Biochemist: The site on this target, a KTSC domain-containing protein from an unclassified Hydrogenophaga, mixes exposed strand backbone, greasy patches and closely spaced opposite charges. A nanobody has to satisfy them all at once.

The target sequence: MVLDAFACSDVRESSDVSRICYDKAERYMVIQLKTTNYHYCEIDAATVQGLLQASSKRQFFQTRIRGSGSDGPFDCRTHPIPKKYRQ

The starting nanobody: QVQLQESGGGLVQAGSSLRLACAATGSSIEFSEVGWYRQAPGKQRGMVAIIEAGGGTDYADSVKGRFTISRDNAKNTVYLQMNSLKPEDTATYYCHAEIGVARRGKLRLYGYWGQGTQVTVSS

Modelled complex:
Amino acid sequence: MVLDAFACSDVRESSDVSRICYDKAERYMVIQLKTTNYHYCEIDAATVQGLLQASSKRQFFQTRIRGSGSDGPFDCRTHPIPKKYRQ
Amino acid sequence: QVQLQESGGGLVQAGSSLRLACAATGSSIEFSEVGWYRQAPGKQRGMVAIIEAGGGTDYADSVKGRFTISRDNAKNTVYLQMNSLKPEDTATYYCHAEIGVARRGKLRLYGYWGQGTQVTVSS
């Protein structure tokens, strides 16, 4: 069975962001903050690249990705989770 | 599924250079951490170099200043430039990519390995 890749990279230079995984085809990101995973939906590759390149990944995440929490631009409660990641 | 194919190994004299390539098919490794590992006979597989998706790199002490890992996302390929090769660099070199799969609401991480390419350095 072929499984779609869910590319992951550890982040060693940040005290808060420890791992970023991204499925470009599904526009689905999982970010690990310390030891907890959080997911974001309908997130474009350019935004994820911006996160990866940011000098402060925590600040970028807070302002550009999380935003106001449940009303944020990529919140999976208001943006559909891709079928292959649903329970 | 992602497949990793290493190339560029061979038999060379000490002091020579080689460039290894790890080409990925089946999925993009643009957002993956990728690493080169090596295993000599009778030894455990050890990290040589890694490159994070954001460009951060790390190297084993024994290769710092001689080896350089790099990424070409347009070719879905990661390279290891090996300069000033020594006989102790003789090993099978493996490429590794970090890949996740989400099932039933849980993210599971898997490492995929290539088949390896032999580097032999004669004195």
């Amino acid at each position: 069975m072929v499984l779609d890749a869910f590319a992951c990279s550890d982040v060693r230079e940040s005290s808060d962001v420890s791992r970023i995984c991204y499925d470009k085809a599904e526009r689905y990101m999982v970010i690990q903050l310390k030891t907890t995973n959080y997911h974001y939906c309908e997130i474009d590759a350019a935004t994820v690249q911006g996160l990866l390149q940011a000098s402060s990944k925590r600040q970028f995440f807070q302002t550009r990705i999380r935003g106001s929490g449940s009303d944020g631009p990529f919140d999976c409660r208001t943006h559909p989770i891709p079928k292959k990641y649903r329970q | 599924q992602v497949q990793l194919q290493e190339s560029g190994g061979g038999l060379v004299q000490a002091g020579s250079s080689l460039r290894l390539a790890c080409a990925a098919t089946g999925s993009s490794i643009e957002f993956s951490e990728v690493g080169w590992y090596r295993q000599a006979p009778g030894k455990q597989r050890g990290m040589v170099a890694i490159i994070e998706a954001g460009g951060g790199t790390d190297y084993a002490d024994s290769v710092k200043g001689r080896f350089t890992i790099s990424r070409d996302n347009a070719k879905n390929t990661v390279y290891l430039q090996m300069n000033s090769l020594k006989p102790e660099d003789t090993a099978t070199y493996y490429c590794h990519a970090e890949i996740g799969v989400a099932r039933r609401g849980k993210l599971r991480l898997y490492g995929y390995w290539g088949q390896g390419t032999q580097v032999t350095v004669s004195s």

Structural biologist: Every structure and binding verdict here is computed, not measured. Numbering runs sequentially along each chain, without an antibody scheme. Initially, the binder's CDR1 and CDR3 pair with the target's strand at Phe6 and Cys8, while CDR2 reaches the target's Arg12 and a helix. Each variant is compared with the incumbent, the best design so far.

Biochemist: What does F31W do in CDR1?

Structural biologist: Predicted binding is essentially unchanged. The binder's Phe31 lies against the target's Tyr22, Val48, Gln49 and Leu52. Tryptophan keeps these and adds Ala45, but the binder's Glu30 loses its salt bridge to target Lys24 and hydrogen bond to Gln49. Gain and loss may cancel, and phenylalanine stays.

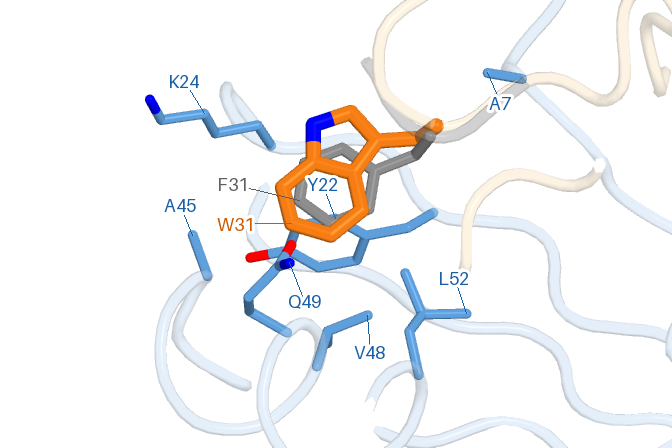
F31W near target Tyr22, Val48 and Leu52, with the old side chain gray, the new one orange and target residues blue. Throughout, dashed lines are the polar contacts of just the one model drawn; the description keeps to bonds found in a majority of the models.

Biochemist: And S32A+G100L?

Structural biologist: That is predicted to impair binding severely. The binder's Ser32 grazes target Ala7, Cys8 and Ser9, and its Gly100 makes a backbone hydrogen bond with target Phe6. The variant cannot be placed reliably. Leucine might crowd the paired strands, but this variant cannot separate the substitutions.

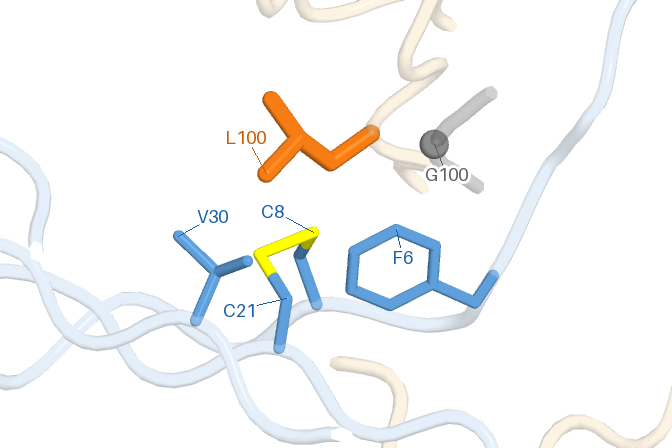
G100L beside target Phe6, Cys8 and Cys21.

Biochemist: How about F31T+L107P?

Structural biologist: Expect a much weaker binder, with no dependable model of the complex. Threonine removes the ring that meets the target's Tyr22 and helix, while proline replaces a CDR3 leucine touching target Phe6 and restricts the loop's backbone. Either could be responsible.

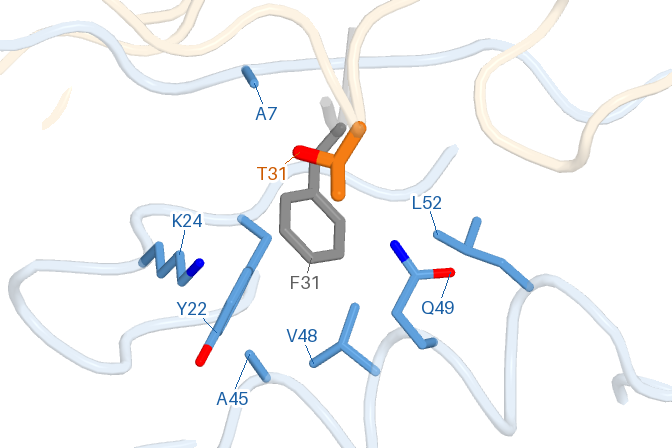
F31T, laid onto the earlier pose, near target Tyr22, Val48 and Leu52.

Biochemist: What happens with L109Y in CDR3?

Structural biologist: It is expected to hurt. Leucine and tyrosine both contact the target's Cys8 and Arg19, so the contacts don't explain the result. Perhaps this spot suits a more compact, aliphatic side chain.

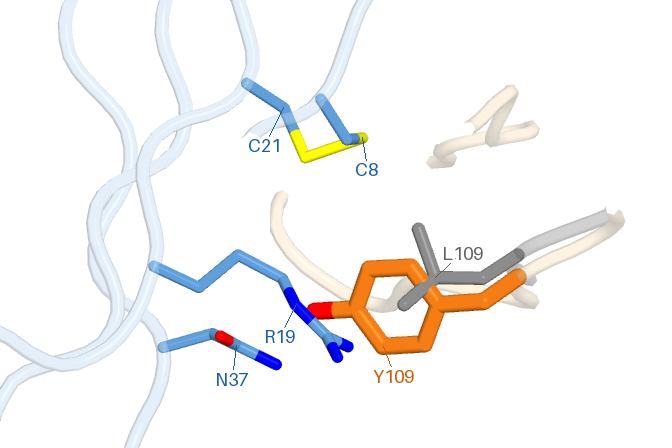
L109Y beside target Cys8 and Arg19.

Biochemist: What of A53Y+E98T?

Structural biologist: The pair is predicted to be strongly deleterious. The binder's Ala53, in CDR2, touches target Leu52 and hydrogen-bonds through its backbone to Ser9; its Glu98, in CDR3, pairs backbones with target Cys8. No trustworthy arrangement emerges for the variant. Tyrosine may be too bulky for the alanine's place, though threonine could contribute.

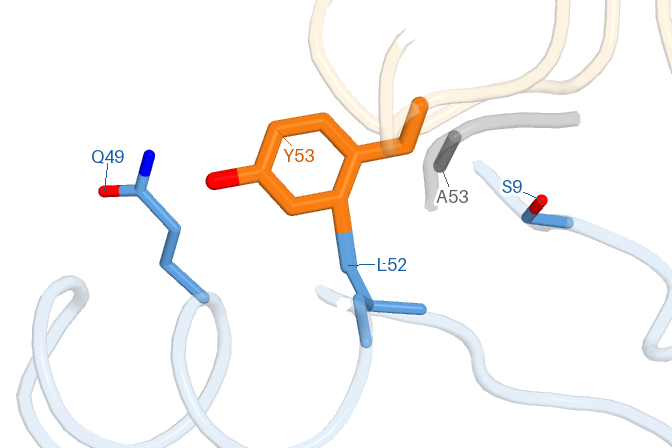
A53Y near target Ser9, Gln49 and Leu52.

Biochemist: E52L+E98R removes two acids. How does it fare?

Structural biologist: It is predicted to be neutral. The binder's Arg98 keeps the backbone pairing with target Cys8 and turns a like-charge approach to Asp10 into a salt bridge. In CDR2, Leu52 rests against target Asp10 and Arg12, giving up glutamate's hydrogen bond and salt bridge to Arg12, along with its unfavorable proximity to Glu13. The binder's Glu33 also loses its bridge to Arg12. It looks like an even trade, and neither substitution is kept.

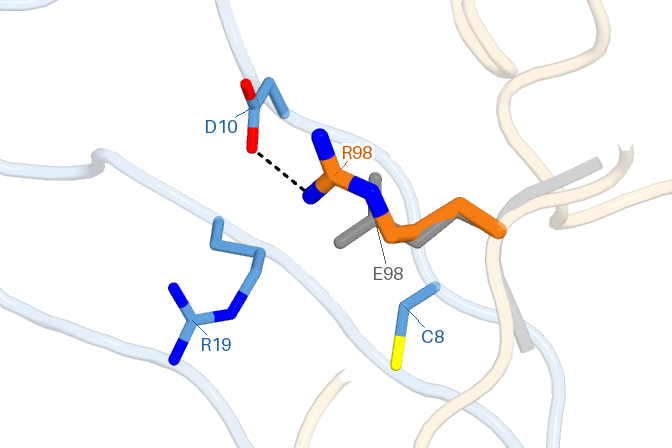
E98R beside target Cys8, Asp10 and Arg19.

Biochemist: What about F31L?

Structural biologist: Predicted binding is sharply reduced, and the binder's position becomes uncertain. Leucine is hydrophobic too, so greasiness seems insufficient. Since tryptophan is tolerated, I infer that the patch around target Tyr22 and Leu52 prefers a broad, flat ring.

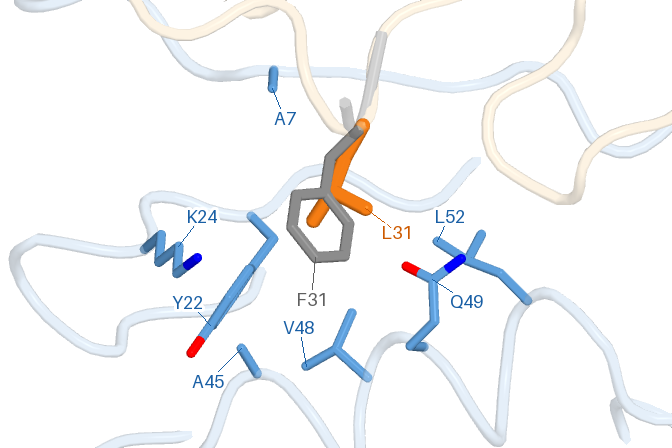
F31L near target Tyr22, Val48 and Leu52.

Biochemist: And S32A by itself?

Structural biologist: It is predicted to improve binding and becomes the incumbent. Where serine only brushes the strand, alanine settles against target Ala7, and the binder's Glu98 no longer sits close to target Asp10. A methyl group plausibly suits this nonpolar contact better than a hydroxyl that must shed water. This also points to G100L as the problem in the earlier pair.

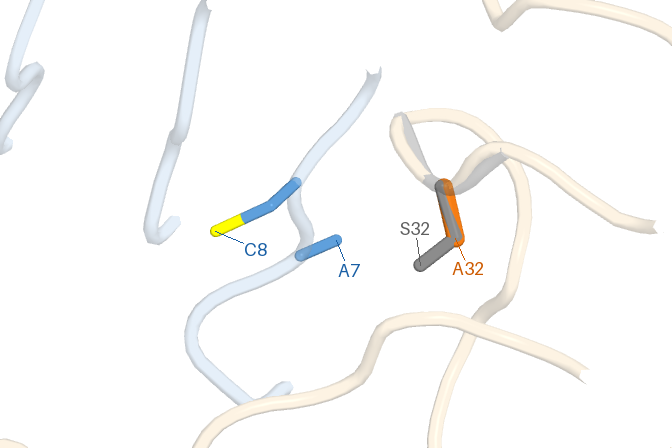
S32A beside target Ala7 and Cys8.

Biochemist: How does I50F+G100D compare?

Structural biologist: It is expected to hurt badly, and yields no credible complex. The binder's Ile50, in CDR2, only skims target Arg12, while Gly100 bonds to the backbone of target Phe6. Aspartate could force a charge into tight, nonpolar surroundings, but the phenylalanine's share is unknown.

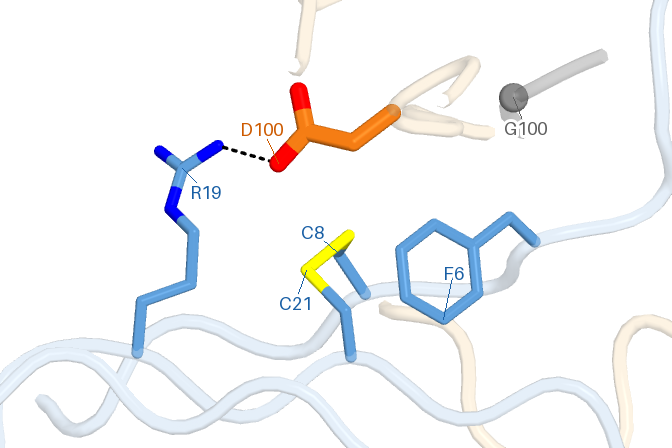
G100D near target Phe6, Cys8 and Cys21.

Biochemist: What does I99Y do in CDR3?

Structural biologist: This is expected to be a stronger binder, and it takes over as incumbent. Isoleucine makes only glancing contact with target Ala5 and Phe6, whereas tyrosine lies against Phe6 and Ala7. The binder's Val101 also gains contact with target Asp4 and Ala5. The ring probably covers the strand more fully.

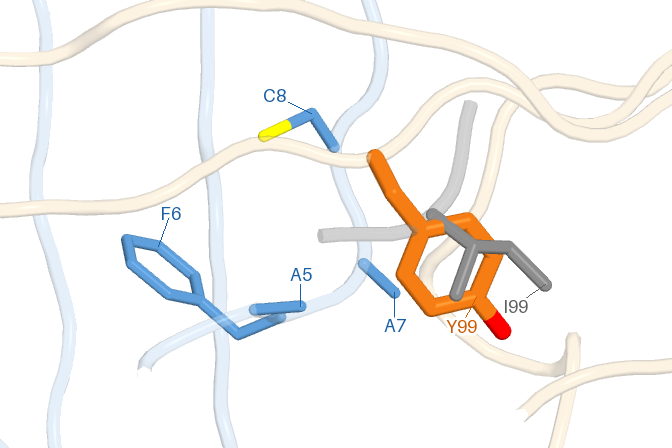
I99Y along target Ala5, Phe6 and Ala7.

Biochemist: And E33N in CDR1?

Structural biologist: Predicted binding is greatly reduced. The binder's Glu33 pairs backbones with target Cys8, touches Ser9, hydrogen-bonds to the backbone of Asp10 and forms a salt bridge with Arg12. With asparagine, no binding mode is convincing. Being shorter and neutral, it presumably cannot maintain that network, which seems to outweigh glutamate's closeness to the Asp10 charge.

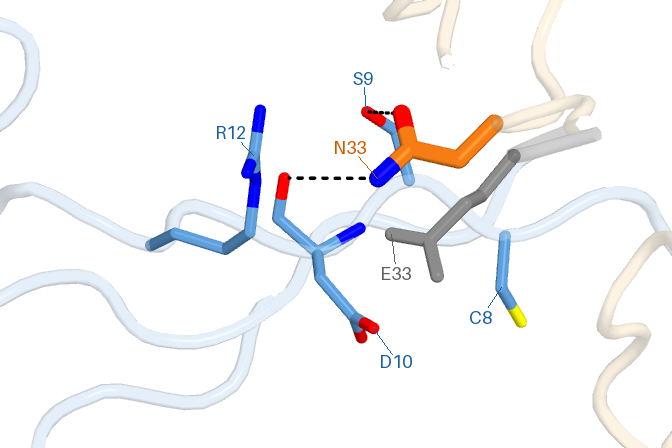
E33N near target Ser9, Asp10 and Arg12.

Biochemist: What about E98N+G100A?

Structural biologist: Predicted binding is about the same, so the incumbent stands. Both binder positions keep their backbone hydrogen bonds, to target Cys8 and Phe6 respectively, although Asn98 no longer nestles against Cys8. Position 100 apparently has room for a methyl group, and position 98 seems to depend more on backbone than on charge.

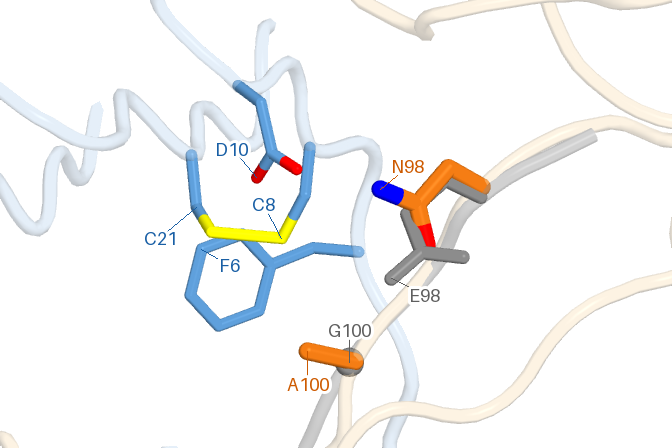
G100A and E98N near target Phe6, Cys8 and Asp10.

Biochemist: What does F31L do now that the binder carries Ala32 and Tyr99?

Structural biologist: It is again predicted to impair binding severely. In the incumbent, the ring touches target Tyr22, Ala45, Val48, Gln49 and Leu52; with leucine, the docking is unresolved. The gains along the strand apparently cannot compensate.

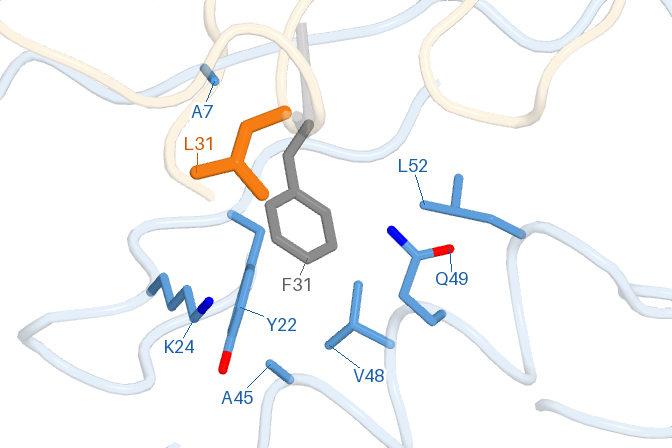
F31L, laid onto the earlier pose, near target Tyr22, Ala45 and Leu52.

Biochemist: And F31R?

Structural biologist: A far weaker binder is expected, with no reliable placement. Arginine brings a flexible, charged side chain to a largely nonpolar patch with target Lys24 nearby, which probably makes it a poor stand-in for the ring.

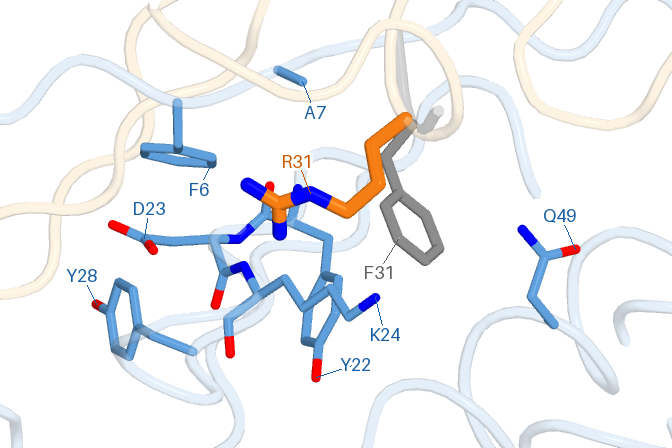
F31R, laid onto the earlier pose, near target Tyr22, Lys24 and Gln49.

Biochemist: How about L109I+Y110F in CDR3?

Structural biologist: The pair is predicted to be beneficial and is carried forward. The binder's Ile109 still contacts target Cys8 and Arg19, and Phe110 still contacts Ala5. Elsewhere, the binder's Arg104 gains target Gln87 while Val101 loses Asp4. These contacts offer no clear explanation. Altered branching or removal of the hydroxyl may refine the fit, but neither can be credited alone.

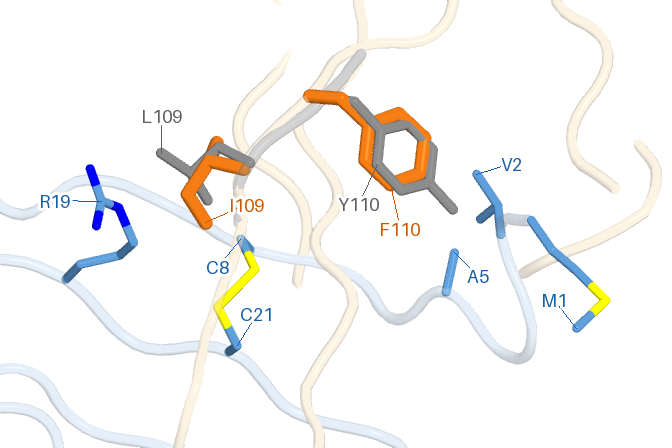
L109I and Y110F near target Ala5, Cys8 and Arg19.

Biochemist: What happens with K106R?

Structural biologist: It is predicted to be neutral and is not adopted. Neither side chain at this CDR3 position touches the target consistently, and the charge is preserved. The binder's Glu52 loses contact with target Asp10 and Val11, at no evident cost.

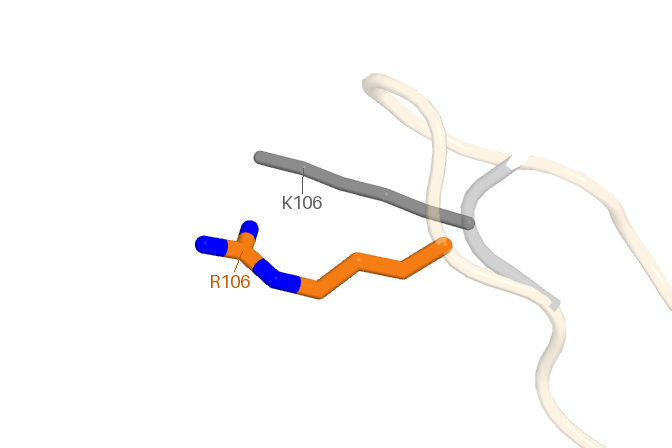
K106R, with no target residue close enough to draw.

Biochemist: And R108D, in the same loop?

Structural biologist: That is predicted to impair binding. Neither residue has a lasting target contact, though the binder's Val101 loses its contact with target Ala5. Reversing the charge might alter the loop's shape or longer-range electrostatics, but direct contacts don't account for it.

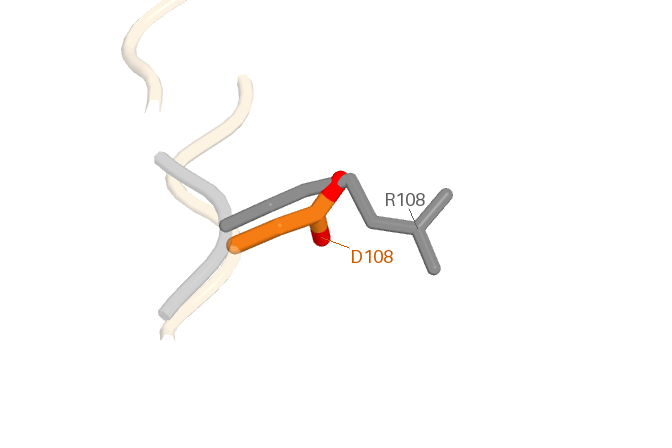
R108D, with no target residue close enough to draw.

Biochemist: What about E52K+L107I?

Structural biologist: Predicted binding is heavily reduced. The binder's Lys52 puts a positive charge beside target Arg12, where glutamate makes a salt bridge and a hydrogen bond. Its Ile107 keeps target Phe6 but trades Cys21 and Asn37 for Val30. The binder's Asp58 picks up a bridge to Arg12, yet Ile50 loses that arginine, and Glu30 and Gly54 lose hydrogen bonds to target Gln49 and Gln53. Repulsion is a plausible cause, though it is not isolated.

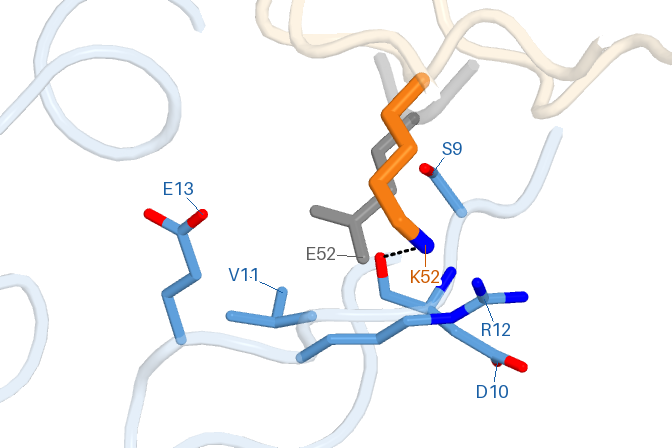
E52K near target Asp10, Arg12 and Glu13.

Biochemist: And A102Y+R104G in CDR3?

Structural biologist: It is expected to help, and becomes the incumbent. The binder's Ala102 touches only target Phe6, while tyrosine also reaches Val30, Asn37 and His39. Gly104 gives up arginine's contact with target Gln87, and the binder's Leu107 leaves Phe6. However, the binder's Arg103 gains a salt bridge to target Asp4, Gly105 a backbone hydrogen bond to Asn37, and Glu98 a hydrogen bond to the Asp10 backbone. The ring may cover the sheet while glycine lets the loop adjust, but their contributions are inseparable here.

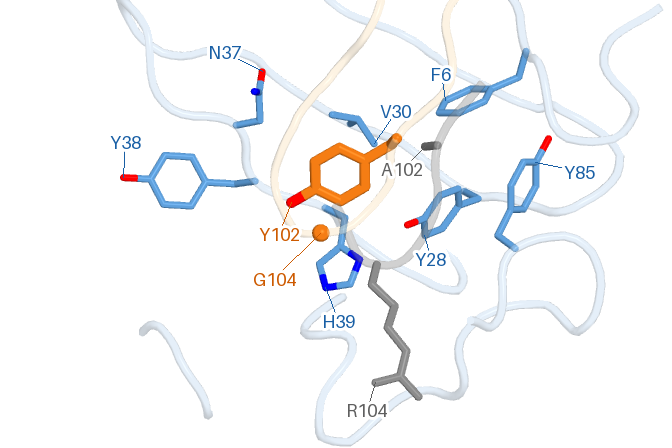
A102Y and R104G near target Phe6, Val30, Asn37 and His39.

Biochemist: Which design is best overall?

Structural biologist: That one, carrying S32A+I99Y+A102Y+R104G+L109I+Y110F. It is predicted to bind far better than the start, and its interface is modelled with confidence.

The final nanobody: QVQLQESGGGLVQAGSSLRLACAATGSSIEFAEVGWYRQAPGKQRGMVAIIEAGGGTDYADSVKGRFTISRDNAKNTVYLQMNSLKPEDTATYYCHAEYGVYRGGKLRIFGYWGQGTQVTVSS

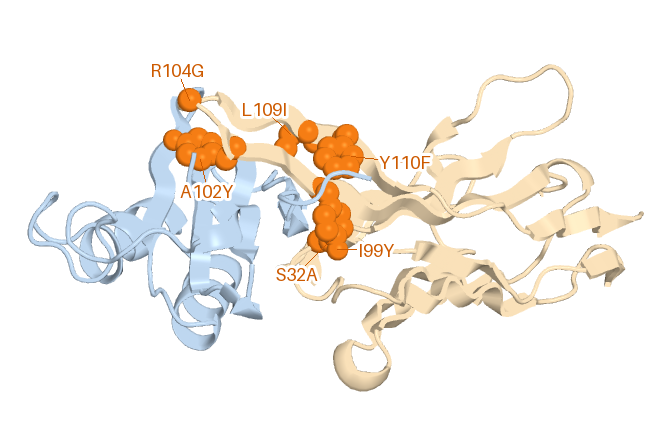
The final complex, with the target pale blue, the binder pale orange and side chains that differ from the start as orange spheres.

Biochemist: So what does this target want from a binder?

Structural biologist: The predictions favor backbone pairing with target Phe6 and Cys8, supplied by binder positions 33, 98 and 100, with glycine or alanine at 100. They favor an aromatic ring at binder position 31 against the target's Tyr22 and helix, and Glu33 reaching toward target Asp10 and Arg12. Along the strand, they favor alanine at binder position 32 and tyrosine at 99. The binder's Tyr102 with Gly104, and Ile109 with Phe110, are supported only as pairs.

They argue against leucine or arginine at binder position 31, asparagine at 33, aspartate at 108 and tyrosine at 109. Less certainly, because the evidence comes from combined substitutions, they discourage bulk at 53, bulk or charge at 100, and a positive charge at 52 facing the target's Arg12.